Interviewer: What is the target?

Designer: GroES, the bacterial co-chaperonin that caps the GroEL folding chamber. The site combines loops, strands and a short helix. All structures and binding effects here are computed, not measured.

Interviewer: The target sequence is MSSSVRPLEDRILIKPTEPETKTASGLFLPESAKERPMQGTVIATGPGLLLDNGERSVVNVKKGDTVVYGKYAGTEIEIKNTTHVIVRESELLGVMTK

The starting minibinder is SEEEFRALSPFTQRLIRYRADTIKERNPDYSDERARRKARYLVSANAPNRPQHREVREILIAAHEAARAAAQ

Backbone model:
């Protein structure tokens, strides 16, 4: 069953995952607890911002992508007793490529 | 606005390049100009300005740059 939350504009719905020191893409993340970024799987994306020049700034991640975001980024919500985070596209630190 | 870009710190220039490359990978139809324009927007729109994000960003950027160099 799909998520019942649909992000607006440039928002992204993320399901946090356990952080790893090494990912399938070969990226090594810092071990420091203060410096440790959050990782998660994209559940849904908004359509992107409509810019003043009429261009749509489409969100550049897709459902299923693994992304890195800051520990304090976004707003936490619970969906069916599972914590999710809604962030703006600009709040992503990076995307794990496969 | 090339003058504006060159006035940015070296770190910010590397971050914009990283974001623009990521955009092109995820959206191959983007022109270089469109990708750079969006990348500059995303850098300027980043709401959290926390020191711990700089270290993580440096790691991500360096990994990207190493991968880019290896592909040449």
């Amino acid at each position: 069953m799909s998520s019942s939350v649909r992000p607006l504009e440039d928002r992204i719905l993320i399901k946090p995952t356990e952080p790893e020191t090494k990912t399938a893409s070969g990226l090594f993340l810092p071990e420091s607890a203060k410096e440790r970024p959050m990782q998660g799987t994209v559940i849904a994306t908004g359509p992107g911002l409509l810019l003043d020049n009429g261009e749509r700034s489409v969100v550049n991640v897709k459902k299923g992508d693994t992304v890195v975001y800051g520990k304090y980024a976004g707003t936490e919500i619970e969906i069916k007793n599972t914590t999710h985070v809604i962030v703006r596209e600009s709040e992503l630190l990076g995307v794990m490529t496969k | 606005s090339e003058e504006e870009f060159r006035a940015l710190s070296p770190f910010t220039q590397r971050l914009i390049r990283y974001r623009a490359d990521t955009i092109k990978e995820r959206n191959p139809d983007y022109s270089d100009e469109r990708a750079r324009r969006k990348a500059r927007y995303l850098v300027s729109a980043n709401a959290p300005n926390r020191p711990q994000h700089r270290e993580v960003r440096e790691i991500l950027i360096a990994a990207h740059e190493a991968a880019r160099a290896a592909a040449q």

What does the binder mutation R57M do?

Designer: Predicted affinity rises. This third-helix position packs against target L93 with either residue, but methionine probably suits the leucine better because it brings no charge. Binder Y18 also gains a hydrogen bond to that leucine's backbone. This becomes the working design.

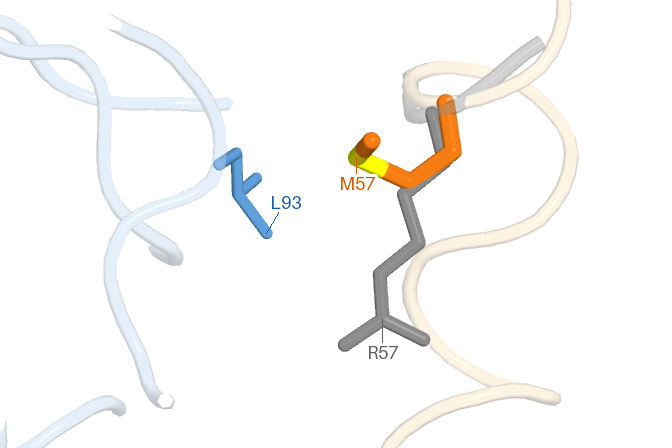
R57M beside target L93, with the old side chain gray, the new one orange and target residues blue. These views use one predicted model apiece and draw its polar contacts as dashes; the text goes by what most predictions agree on, which may be fewer bonds.

Interviewer: And A45L, on the same helix?

Designer: It is predicted to be neutral, so alanine stays. Leucine rests against target S90, which alanine only grazes, but binder R19 and N46 lose contacts with that serine, perhaps cancelling any benefit.

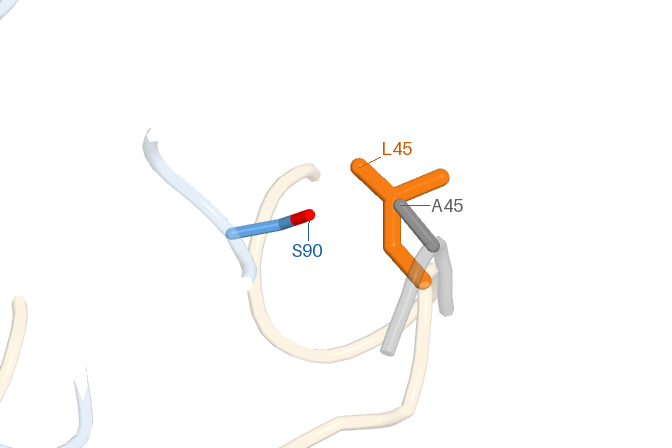
A45L beside target S90.

Interviewer: What about Y30W/I59V?

Designer: The pair is predicted to bind more tightly and is kept. In a binder loop, tryptophan packs on target V58, which tyrosine hardly reaches. On the third helix, valine meets target L27 where isoleucine met P30. Both are plausible hydrophobic fits, but their contributions can't be separated.

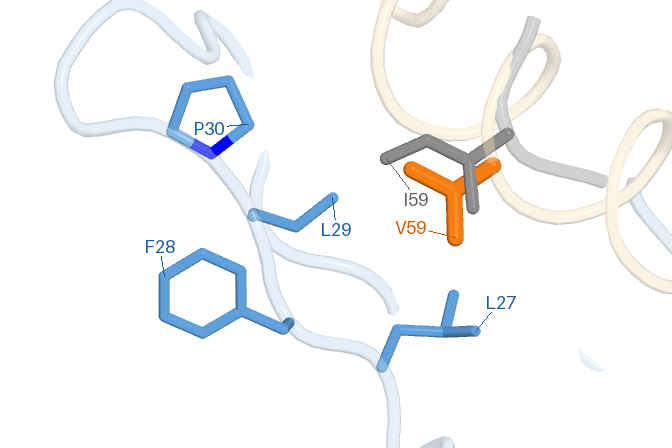
I59V with target L27, F28, L29 and P30.

Interviewer: How does N46Q/L60H fare?

Designer: It gives a large predicted loss, with no reliable placement of the binder. In the working design's third helix, N46 hydrogen-bonds to the backbone of target S90, and L60 lies against target L27 and L93. Glutamine may be too long, or histidine too polar.

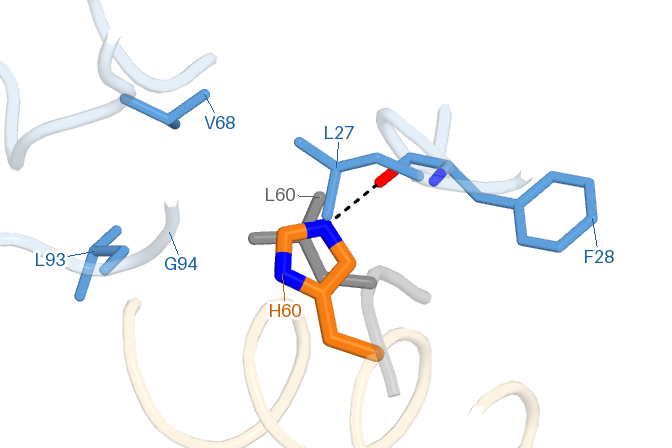
L60H with target L27, F28, V68, L93 and G94.

Interviewer: And E55Q?

Designer: Predicted affinity is essentially unchanged, and the mutation isn't adopted. This third-helix glutamate touches target P30 and A33, while glutamine keeps only A33. Neither partner is charged, which may explain the indifference.

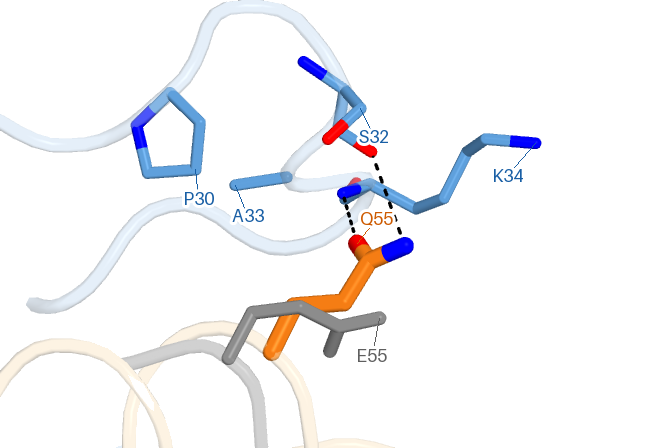
E55Q with target P30, S32, A33 and K34.

Interviewer: What about R50E/P51D/E55Q?

Designer: That is a predicted gain, and all three third-helix mutations carry forward. Aspartate forms a salt bridge with target K34, which proline only brushed. Position 50 has no lasting contact either way, and position 55 still packs on target P30 and A33. Since E55Q alone looks neutral, the bridge is a plausible cause, though nothing isolates it.

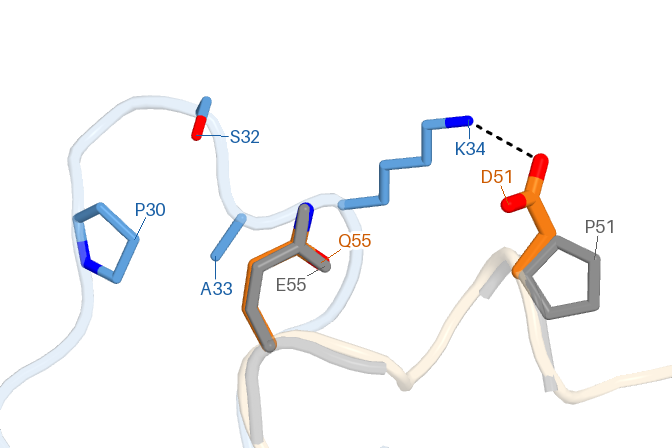
E55Q and P51D with target P30, S32, A33 and K34.

Interviewer: What happens with L42Y?

Designer: Predicted affinity falls sharply. Tyrosine keeps this third-helix leucine's packing on target E89 and S90 and even hydrogen-bonds to E89, while binder Q52 loses contact with target E35. The contacts don't explain so large a drop, though the ring may be too bulky.

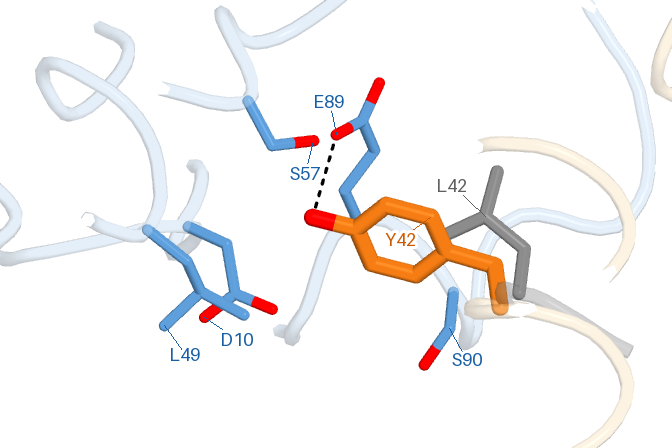
L42Y with target D10, L49, S57, E89 and S90.

Interviewer: And V56A, further along that helix?

Designer: It is predicted to bind more weakly. Valine sits among target L29, P37 and L93. Alanine no longer reaches L93, probably leaving this hydrophobic patch underfilled.

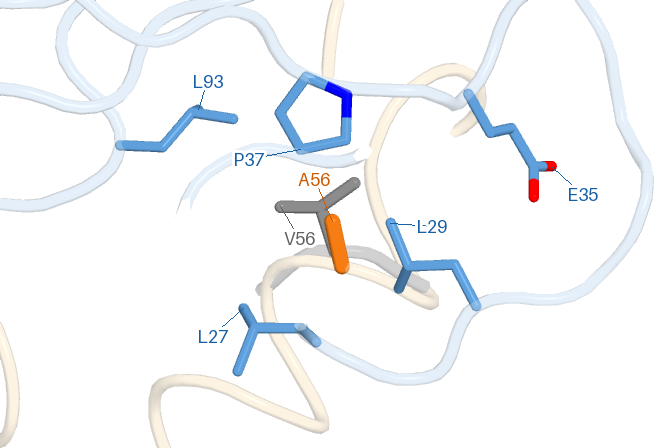
V56A with target L27, L29, E35, P37 and L93.

Interviewer: How about I23Y/V56L?

Designer: The pair is predicted to be strongly deleterious, and no trustworthy complex emerges. Both mutations enlarge residues already in contact: I23, on the second helix, against target N60, and V56 in its hydrophobic patch. Crowding at either could be responsible.

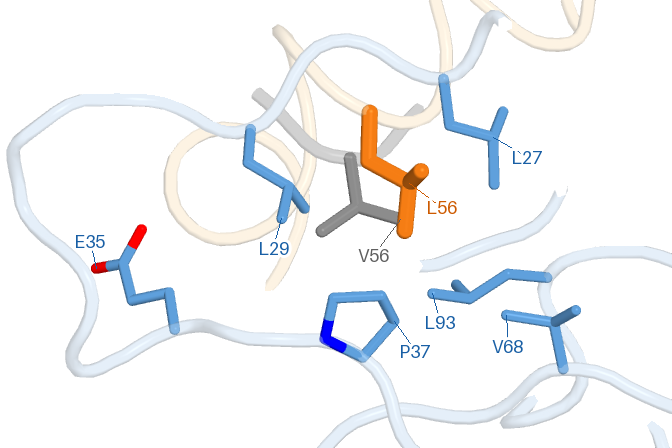
V56L with target L27, L29, E35, P37, V68 and L93.

Interviewer: What does M57F do?

Designer: Predicted affinity falls. Phenylalanine still contacts target L93, but binder N46 loses its hydrogen bond to the target's S90 backbone. A rigid ring may fit less easily than flexible methionine.

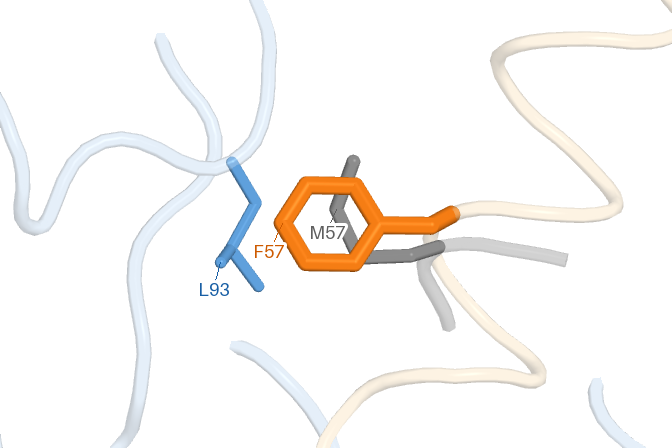
M57F beside target L93.

Interviewer: And N27E, in the loop after the binder's second helix?

Designer: This candidate is predicted to bind more tightly and becomes the working design. Asparagine scarcely reaches target N60, whereas the longer glutamate hydrogen-bonds to it. Binder T22 also gains packing on target V95, although binder R26 loses a hydrogen bond and R34 a salt bridge.

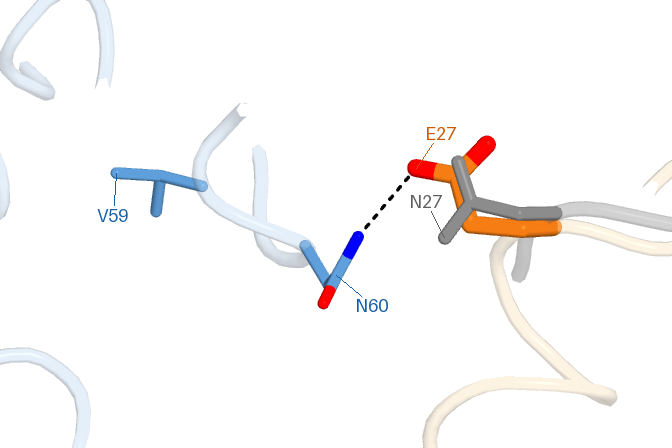
N27E with target V59 and N60.

Interviewer: What about D29E, in the same loop?

Designer: It is predicted to be neutral, so aspartate remains. The charge is the same, and neither residue consistently touches the target.

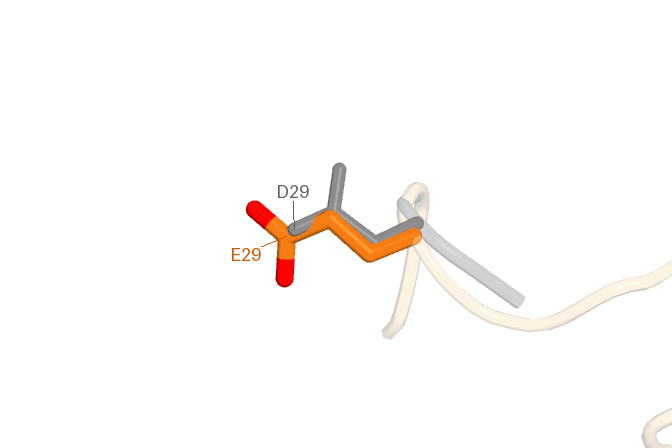
D29E, with no target residue close enough to draw.

Interviewer: And K38F?

Designer: Predicted affinity falls steeply, and the binding mode becomes uncertain. This third-helix lysine hydrogen-bonds to target S57, N60 and the V58 backbone, and forms a salt bridge with target E89. A phenyl ring can supply none of that.

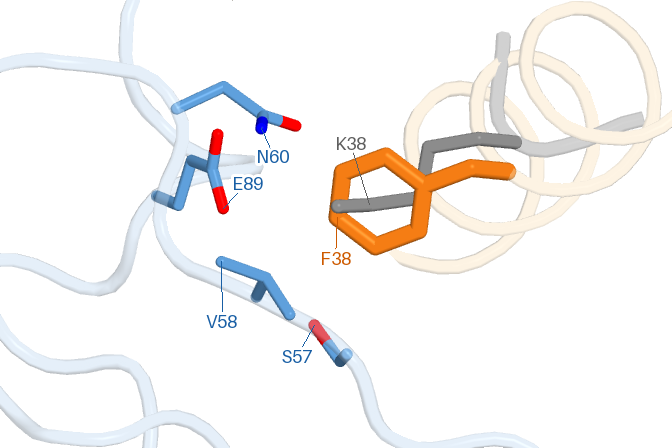
K38F with target S57, V58, N60 and E89.

Interviewer: How does T12D fare, on the second helix?

Designer: It is predicted to be deleterious, although neither residue holds a target contact. Binder D51, Q52 and N46 lose polar bonds to the target, while binder R34 regains a salt bridge. The effect seems indirect, and its cause is unclear.

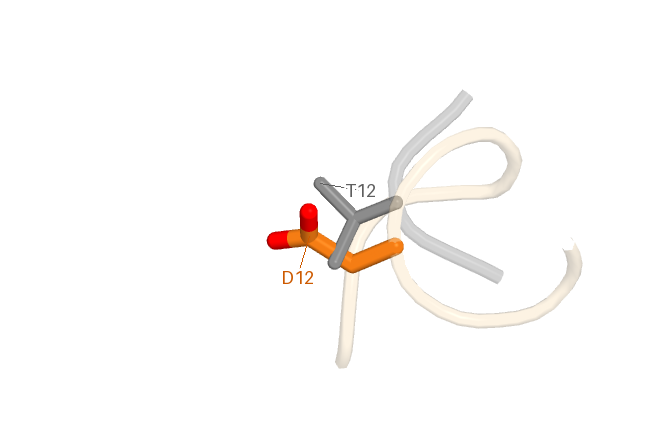
T12D, with no target residue near enough to show.

Interviewer: What about E27I?

Designer: That brings a predicted loss. Isoleucine packs on target N60 but can't hydrogen-bond to it as glutamate does, and binder K38 loses its bond to N60 too. With asparagine also less favored, this position seems to need both reach and polarity.

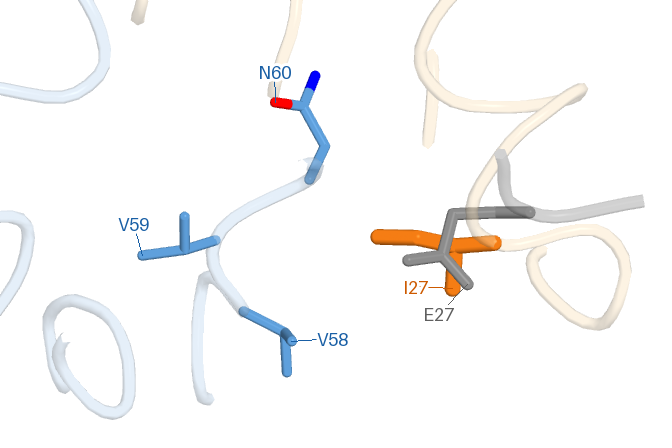
E27I with target V58, V59 and N60.

Interviewer: And K38S?

Designer: It is predicted to bind far more weakly. Serine only skims target N60, and lysine's polar network disappears. New salt bridges elsewhere don't compensate. Taken with phenylalanine, this suggests that length and positive charge matter here.

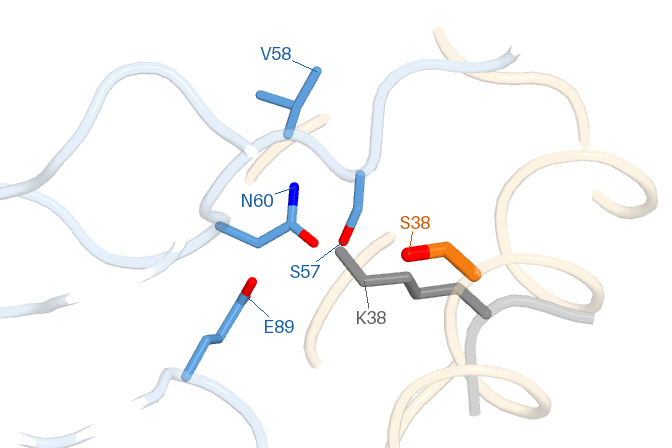
K38S with target S57, V58, N60 and E89.

Interviewer: What happens with Y18E/A45D/Q55I?

Designer: The predicted loss is large, and the binder shifts position. On the second helix, glutamate gives up tyrosine's hydrogen bond to the target's L93 backbone. On the third, aspartate hydrogen-bonds to target S90, which alanine only grazes, but may be repelled by the target's neighboring E89. Isoleucine keeps target P30 and trades A33 for P37. No single mutation can be blamed.

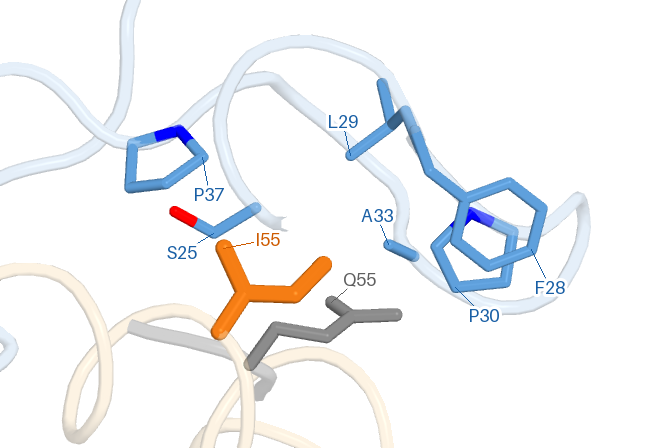
Q55I with target S25, F28, L29, P30, A33 and P37, the old binder overlaid on the new pose.

Interviewer: Which design is best overall?

Designer: The one carrying N27E/Y30W/R50E/P51D/E55Q/R57M/I59V. It is predicted to bind far more tightly than the start, with a confidently modelled interface.

Its sequence is SEEEFRALSPFTQRLIRYRADTIKEREPDWSDERARRKARYLVSANAPNEDQHRQVMEVLIAAHEAARAAAQ

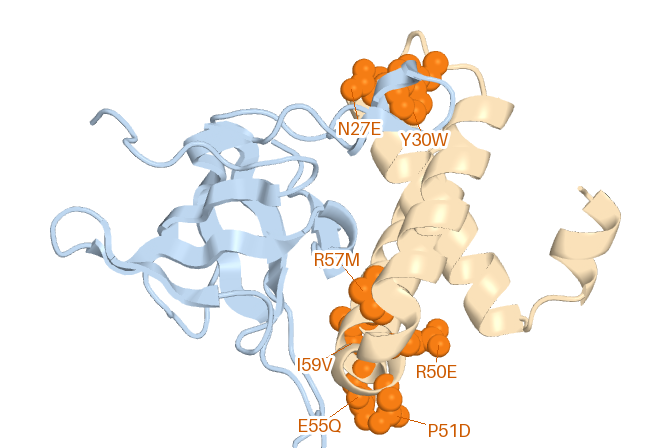
The final complex, with the target pale blue, the binder pale orange and side chains that differ from the start as orange spheres.

Interviewer: So what does this target want from a binder?

Designer: The predictions favor a third helix that pairs polar anchoring with close hydrophobic fit. Binder K38 supplies a long, positive side chain to target S57, V58, N60 and E89, with leucine preferred to tyrosine at nearby position 42. Binder V56, M57, V59 and L60 cover the target's L27, L29, P37 and L93 with aliphatic or flexible nonpolar side chains.

Around these, the predictions favor a long hydrogen-bond acceptor at binder position 27 for target N60, and probably an acid at 51 for target K34. Binder Y18, R19 and N46 bond to the target backbone, though their individual worth is untested. The predictions argue against replacing K38, shrinking V56, placing aromatic rings at 42 or 57, and introducing aspartate at 12, even though that position makes no steady contact.